The target is a glutathione S-transferase from a flowering plant (Magnoliopsida).

Target sequence: MIGAIRAMNSGLSVDNYCSVVTVGRKTWATKGEELEAAKMEFIETYKILEGELGDKPYFGGENFGYLDVALIPFYSWFYAYEIFGNFNIETQCPKIVAWAKRCMKRASVSKSLADFHKVHEYALKLRKKHGID

Starting minibinder sequence: DEEDAYKNVRVVVDDDGNLRIALPPDPEEKYLLYVASLMLLKDEDDDFEFRIDDDGDVVVAGVPPDIQDIFLDQ

Predicted complex (target, then binder):
Amino acid sequence: MIGAIRAMNSGLSVDNYCSVVTVGRKTWATKGEELEAAKMEFIETYKILEGELGDKPYFGGENFGYLDVALIPFYSWFYAYEIFGNFNIETQCPKIVAWAKRCMKRASVSKSLADFHKVHEYALKLRKKHGID
Amino acid sequence: DEEDAYKNVRVVVDDDGNLRIALPPDPEEKYLLYVASLMLLKDEDDDFEFRIDDDGDVVVAGVPPDIQDIFLDQ
Repeated sequence: MIGAIRAMNSGLSVDNYCSVVTVGRKTWATKGEELEAAKMEFIETYKILEGELGDKPYFGGENFGYLDVALIPFYSWFYAYEIFGNFNIETQCPKIVAWAKRCMKRASVSKSLADFHKVHEYALKLRKKHGID
Repeated sequence: DEEDAYKNVRVVVDDDGNLRIALPPDPEEKYLLYVASLMLLKDEDDDFEFRIDDDGDVVVAGVPPDIQDIFLDQ
């Protein structure tokens, strides 16, 4: 919440951040045709973010900033998203993955983000809980 | 030393069952990253309660064991 508020105050549009939250949830919380639609929406949302990143190394500009803090935690979910959606995010959104890997070179990021495999295992439990699997 | 400071960031469950994030001095970036990461794991029926105690530790109540396990085994 605090990171999301600071990202909004730092110029990332409310609609773009909300779309990132929404497509992430849809990617683990749906199946079948809904999941295929969610995957396409996911790709479009992250391509918009690639446009906002532009040639900058970070969303905060030359330095890692509050926008990057708000967005990098979604990278912990990419492994699960790729498995559920049967797609490769790096192929579709290479600048976002390059940005995420750049952020991961910071010890603060790599030590703080949830483990990719544990997030996938947790997402499987969420799917069962919500009657999706 | 400064490199070991990042290894000293610990996530534990305290005696009251609250998730506690013990951070080294000047930890604002790590604090925000942990909080943001935790919020993305929240399901609709989870009711996280955040506070900062007198020692400067982040204390989060209401975090279910499945989410705690993601952070405790790191």

Every structure and binding outcome here comes from prediction, not measurement.

## Trial 1: D66E

Problem: Is the binder edit D66E predicted to enhance binding over the incumbent, the best design so far?

Solution: No, predicted binding is essentially unaltered, so the starting design remains the incumbent. In the binder's second helix, D66 rests against target Y122 and forms a salt bridge with target K125. The longer glutamate keeps only the Y122 contact, suggesting that the bridge is dispensable.

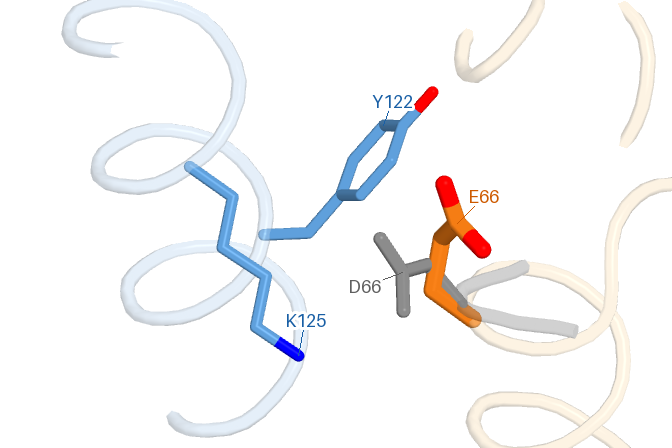
D66E near target Y122 and K125, with the old side chain gray, the new one orange and target residues blue. Only one of the repeated predictions is pictured each time, with dashes for its possible hydrogen bonds; the text counts only contacts that most of the models share.

## Trial 2: Y31F and I70V

Problem: Is predicted binding preserved, improved or reduced following Y31F and I70V?

Solution: Preserved, and the incumbent stays. Neither aromatic at binder position 31, in the first helix, engages the target consistently. In the second helix, valine is smaller than isoleucine but similarly branched, and still meets target A114, K118 and Y122.

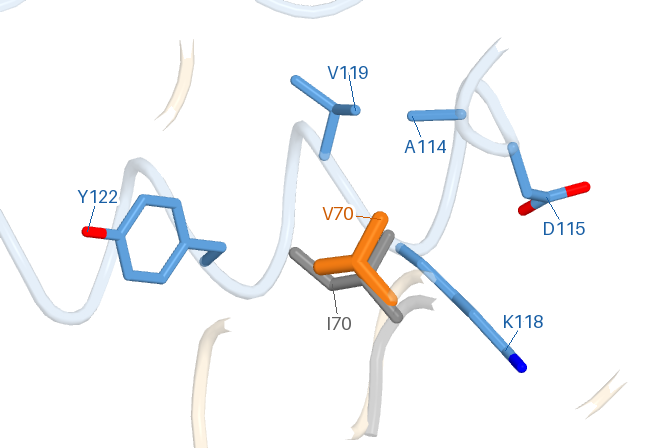
I70V with target A114, K118 and Y122.

## Trial 3: A36L

Problem: Does modelled binding survive A36L intact?

Solution: Yes, intact, though the edit is not kept. A36, in the binder's first helix, lies against target P73, and leucine also reaches target V69. This nonpolar patch apparently has room for more bulk without rewarding it.

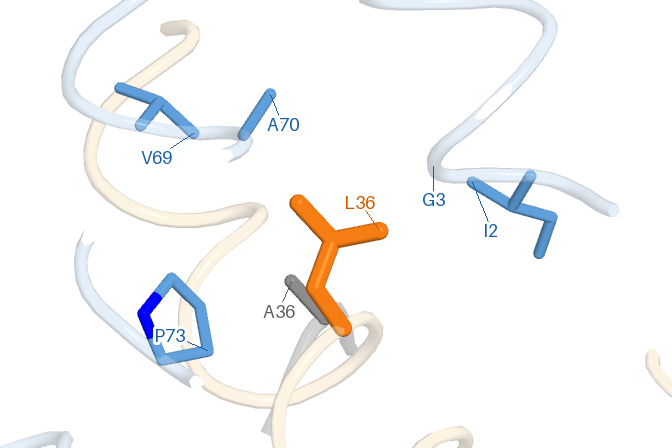
A36L beside target V69 and P73.

## Trial 4: L41W and I67L

Problem: Assess whether L41W with I67L is likely to gain or lose predicted affinity.

Solution: Likely to lose a great deal, so both are dropped. Binder L41 sits against target W77 and Y122, and binder I67 also leans on Y122. The variant cannot be placed reliably. Tryptophan may crowd these aromatics, but the reshaped side chain at 67 could also be responsible.

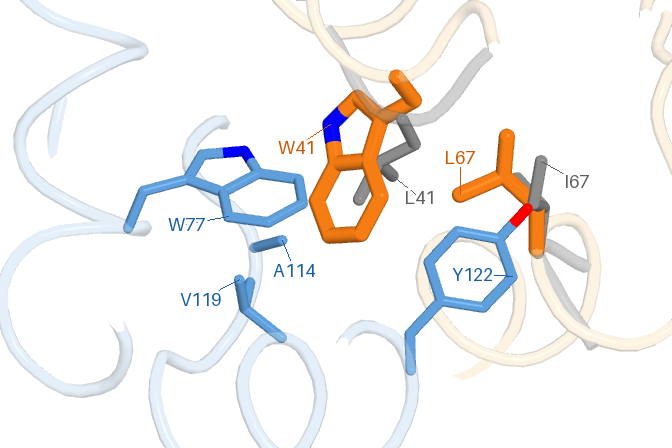
L41W and I67L with target W77 and Y122.

## Trial 5: D46S and I70E

Problem: Are D46S and I70E predicted to enhance binding?

Solution: No, predicted binding falls sharply, and the incumbent stays. Binder loop residue D46 only grazes target Y122, whereas I70 nestles against target A114, K118 and Y122. No dependable complex emerges. A charge replacing that nonpolar packing is a plausible cause, though the edits are not separated.

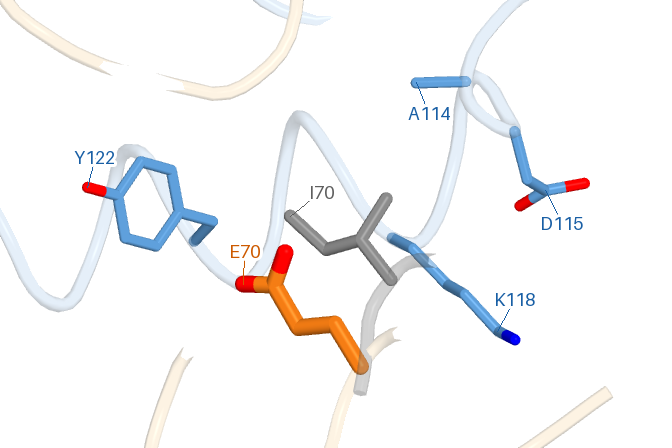
I70E laid onto the earlier design's pose, near target A114, K118 and Y122.

## Trial 6: I70L

Problem: Following I70L, is modelled binding preserved, improved or reduced?

Solution: Reduced, so I70 stays. Leucine retains target K118 and Y122 but loses A114, which isoleucine and valine both reach. The site seems to prefer branching next to the backbone, as well as nonpolar character.

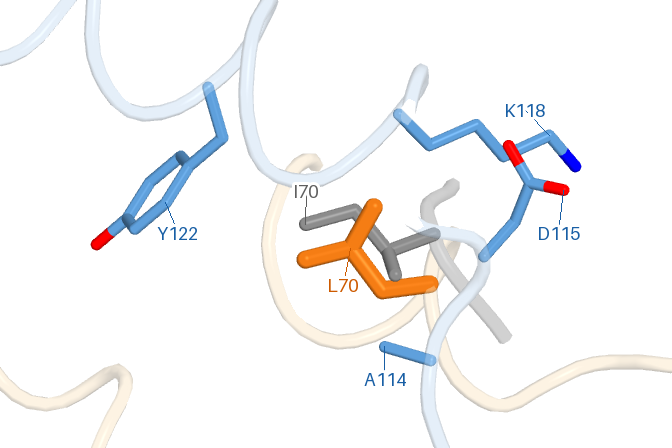
I70L with target A114, K118 and Y122.

## Trial 7: Y6V

Problem: Does predicted binding survive Y6V intact?

Solution: Yes, intact, and the incumbent stands. From a binder loop, Y6 lies against target A107 and S108. Valine keeps both and adds target K111, so the aromatic ring appears unnecessary.

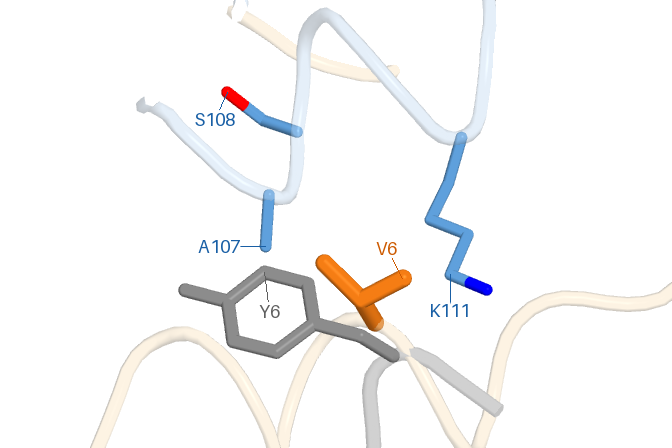
Y6V beside target A107, S108 and K111.

## Trial 8: Y31H and L41F

Problem: Is Y31H with L41F likely to gain or lose predicted affinity?

Solution: Likely neither, and neither edit is kept. Binder position 31 remains disengaged. F41 retains target W77 and Y122 and adds A114 and V119, but the backbone hydrogen bond to Y122 disappears, and binder I70 loses target A114 and K118. These gains and losses may cancel.

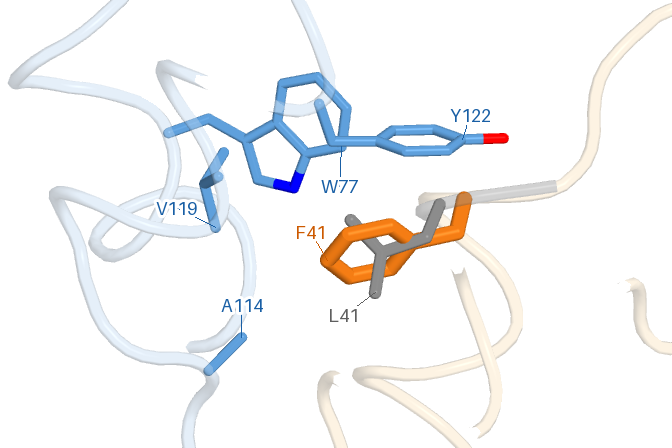
L41F among target W77, A114, V119 and Y122.

## Trial 9: Y6H and E28Q

Problem: Do Y6H and E28Q enhance modelled binding?

Solution: No, it is about unaltered, and the incumbent remains. Binder H6 keeps target S108 but loses A107. In the binder's first helix, Q28 gives up the glutamate's hydrogen bond to target Y66. Neither lost contact seems essential.

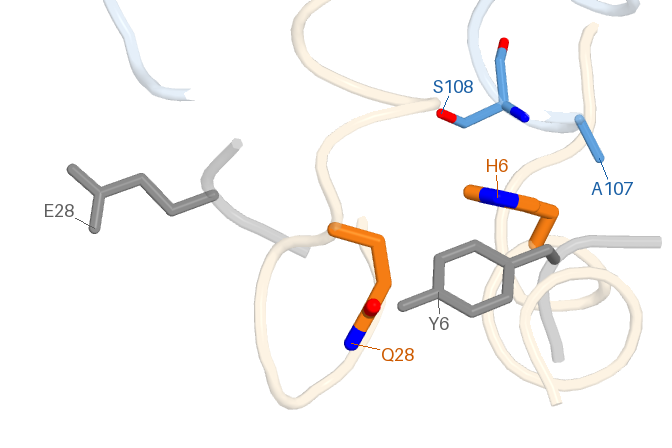
Y6H and E28Q with target A107 and S108, the old binder laid onto the new pose.

## Trial 10: Y6D and S37Q

Problem: Is predicted binding preserved, improved or reduced following Y6D and S37Q?

Solution: Improved, and this variant becomes the incumbent. Binder D6 makes only glancing contact, with target A107 and K111. In the first helix, S37 hardly reached the target, but the longer glutamine lies against target P73 and L113 and hydrogen-bonds to the backbone of S112 and A114. An amide suits exposed backbone, making Q37 the likelier contributor, although it is not tested alone.

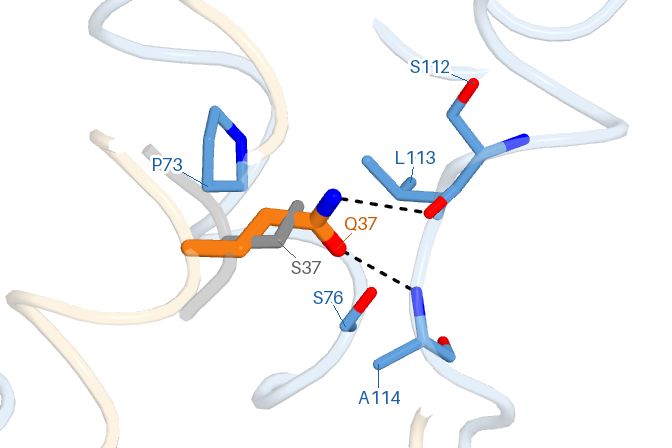
S37Q with target P73, S112, L113 and A114.

## Trial 11: D43H

Problem: Does modelled binding survive D43H intact?

Solution: No, it weakens, so D43 stays. This binder loop aspartate forms a salt bridge with target K129, hydrogen-bonds to H130 and touches L126. Histidine loses these and meets target V21 instead as the pose shifts. The negative charge probably helps anchor the loop.

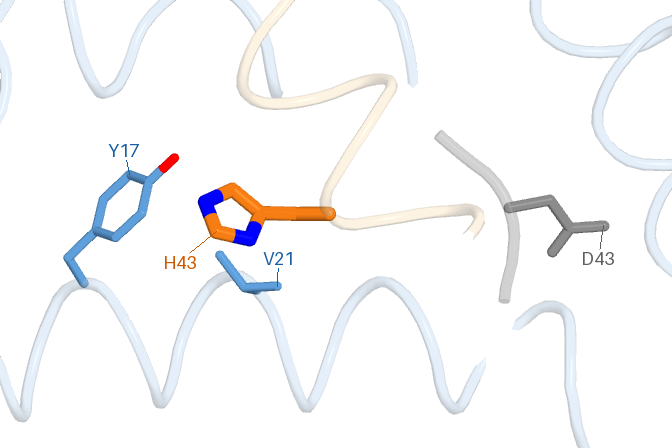
D43H near target Y17 and V21, the old binder laid onto the new pose.

## Trial 12: D6Y and E28G

Problem: Assess whether D6Y with E28G is likely to gain or lose predicted affinity.

Solution: Likely neither; affinity probably holds, and the incumbent stays. The binder's restored Y6 finds no lasting contact, and G28 abandons target Y66. Holding level without D6 fits the inference that Q37 drove the earlier gain.

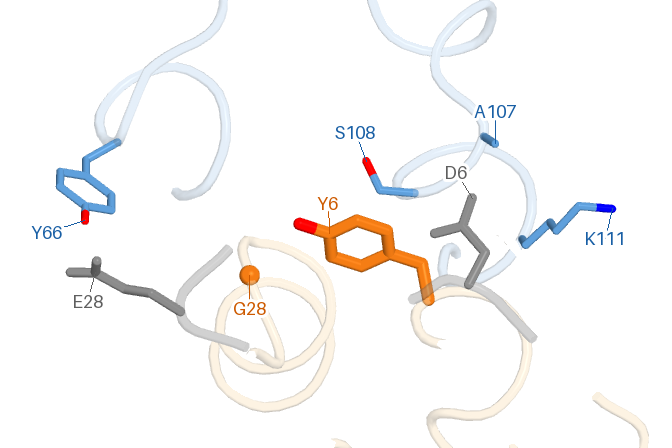
D6Y and E28G with target Y66, A107, S108 and K111.

## Trial 13: V35Q

Problem: Is V35Q predicted to enhance binding?

Solution: Yes, it greatly enhances predicted binding and joins the incumbent. In the binder's first helix, V35 only brushes target M1, while the longer glutamine settles against target I2. Elsewhere, binder K30 gains hydrogen bonds to target S112 and the backbone of S108. The local contact seems modest for such a gain, so better seating of the helix may contribute.

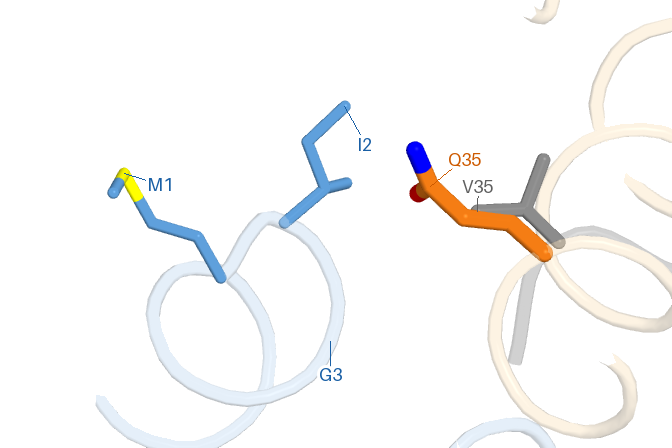
V35Q beside target M1, I2 and G3.

## Trial 14: L33F and Q37A

Problem: After L33F and Q37A, is modelled binding preserved, improved or reduced?

Solution: Greatly reduced, and both are dropped. Binder L33 fits against target V69, P73 and S112, next to the backbone that Q37 grips. The variant has no trustworthy placement. Phenylalanine may be too bulky, and alanine cannot make the amide's hydrogen bonds; either could explain the loss.

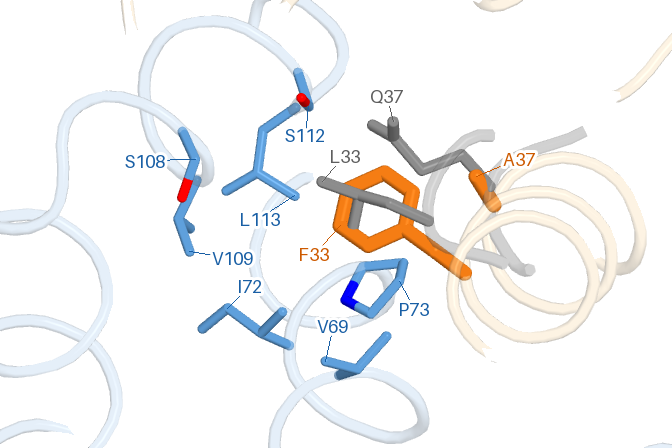
L33F and Q37A with target V69, P73, S112 and L113.

## Trial 15: D43G and D45N

Problem: Does predicted binding survive D43G and D45N intact?

Solution: No, it weakens severely, and the incumbent stays. Binder G43 loses target L126, K129 and H130. N45 trades a faint contact with target K129 for a hydrogen bond to Y122, and binder K30's hydrogen bonds vanish. Alongside D43H, this suggests the loop needs its acid, though D45N may share responsibility.

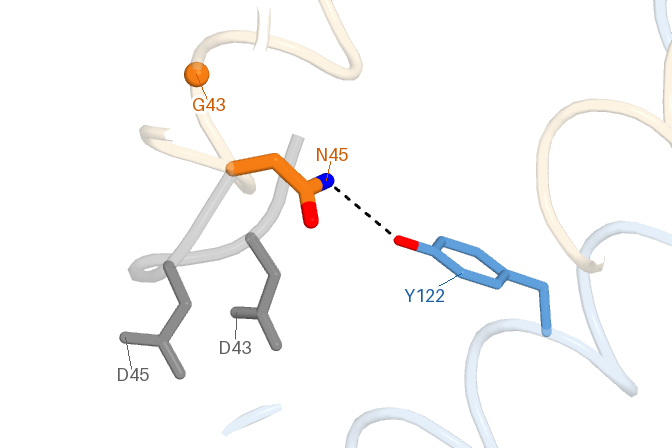
D43G and D45N near target Y122, the old binder laid onto the new pose.

## Trial 16: D66I

Problem: Is D66I likely to gain or lose predicted affinity?

Solution: Likely to lose heavily, so D66 stays. Isoleucine keeps target Y122 and adds K125, so the local contacts do not explain the drop, though binder K30's hydrogen bonds disappear again. Since glutamate was tolerated, an acid may suit this lysine-rich surface even without a salt bridge.

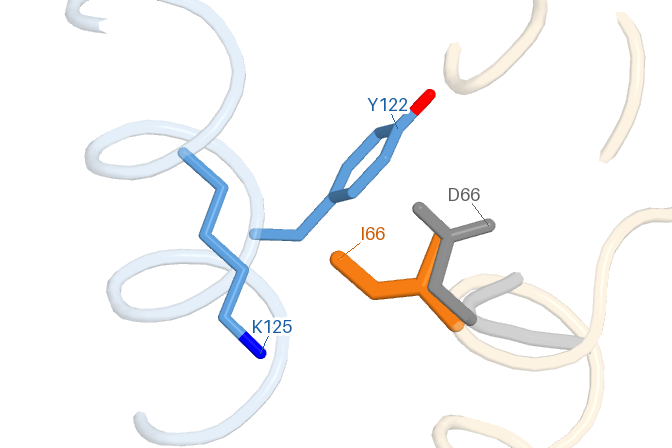
D66I with target Y122 and K125.

## Trial 17: E29T and Q74T

Problem: Do E29T and Q74T enhance modelled binding?

Solution: No, they reduce it greatly and are dropped. E29, in the binder's first helix, forms a salt bridge with target R106, whereas threonine merely skims target V69. At the binder's tail, T74 loses the glutamine's hydrogen bond to the backbone of target L113. Binder K30's bonds also go, and no single loss can be blamed.

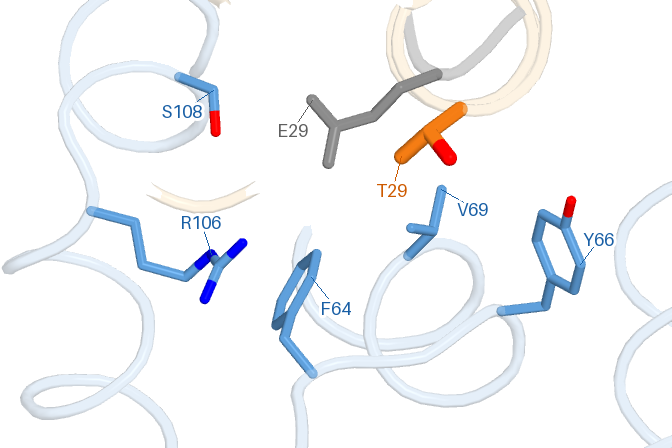
E29T with target V69 and R106.

## Trial 18: A36E

Problem: Is predicted binding preserved, improved or reduced following A36E?

Solution: Sharply reduced, so A36 stays. Glutamate gains a salt bridge with target R6, a hydrogen bond to the backbone of G3 and contact with A70. However, it leaves target P73, and binder K30's bonds are lost. Alanine and leucine both fit, so placing a charge in this nonpolar patch probably costs more than the new bonds repay.

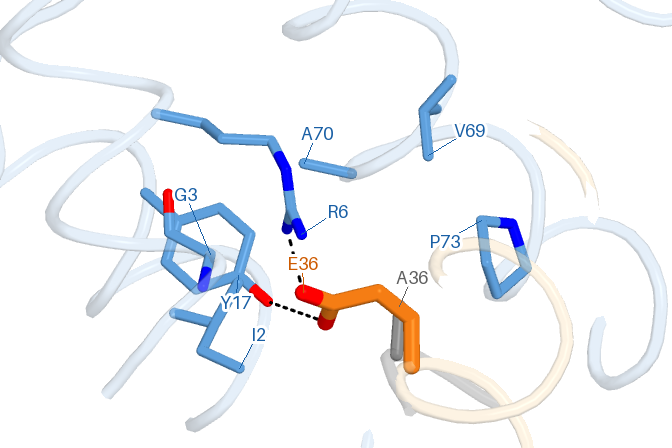
A36E among target G3, R6, A70 and P73.

## Trial 19: E29L and Q35I

Problem: Does modelled binding survive E29L and Q35I intact?

Solution: No, it weakens greatly, and the incumbent stands. Binder L29 exchanges the salt bridge to target R106 for packing against F64, Y66 and V69. Binder I35 loses target I2, and K30's bonds disappear. Either edit could be responsible, but the added nonpolar contact evidently does not compensate.

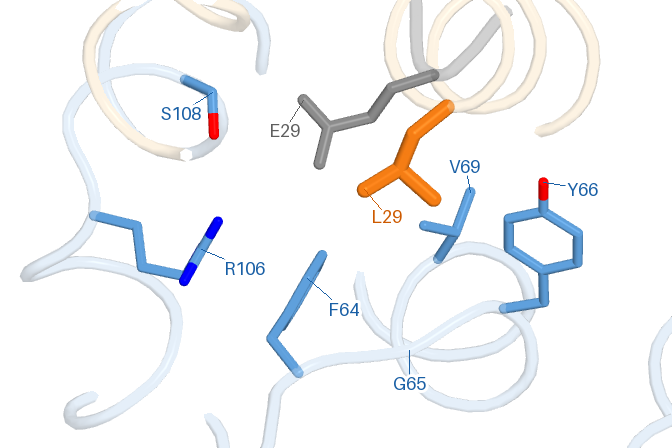
E29L with target F64, Y66, V69 and R106.

## What the target wants

The best design overall carries Y6D, V35Q and S37Q. It is predicted to bind far better than the start, with a confidently modelled interface.

Final sequence: DEEDADKNVRVVVDDDGNLRIALPPDPEEKYLLYQAQLMLLKDEDDDFEFRIDDDGDVVVAGVPPDIQDIFLDQ

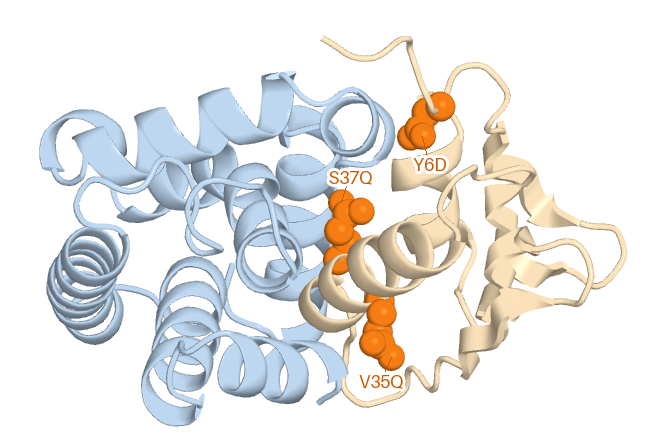
The final complex, with the target pale blue, the binder pale orange and side chains that differ from the start as orange spheres.

The predictions favor a nonpolar core. Binder L33, A36, L40 and L41 cover target V69, P73, F74 and W77, while binder I67 and I70 join L41 around target Y122. Position 36 accepts alanine or leucine, 41 leucine or phenylalanine, and 70 isoleucine or valine.

Around that core, they favor glutamine at binder 35, against target I2, and probably at 37, bonding to target backbone. They also favor acids at binder 43 and 66, and probably 29, near target K129, K125 and R106 respectively. Binder K30's hydrogen bonds accompany the best design, though their contribution is never isolated. Binder positions 6, 28 and 31 appear tolerant.

The edits to avoid are glutamate at 36, leucine at 70 and replacements that remove the charge at 43 or 66. On evidence from paired edits only, be wary of glutamate at 70, phenylalanine at 33, tryptophan at 41 and removing Q37 or E29.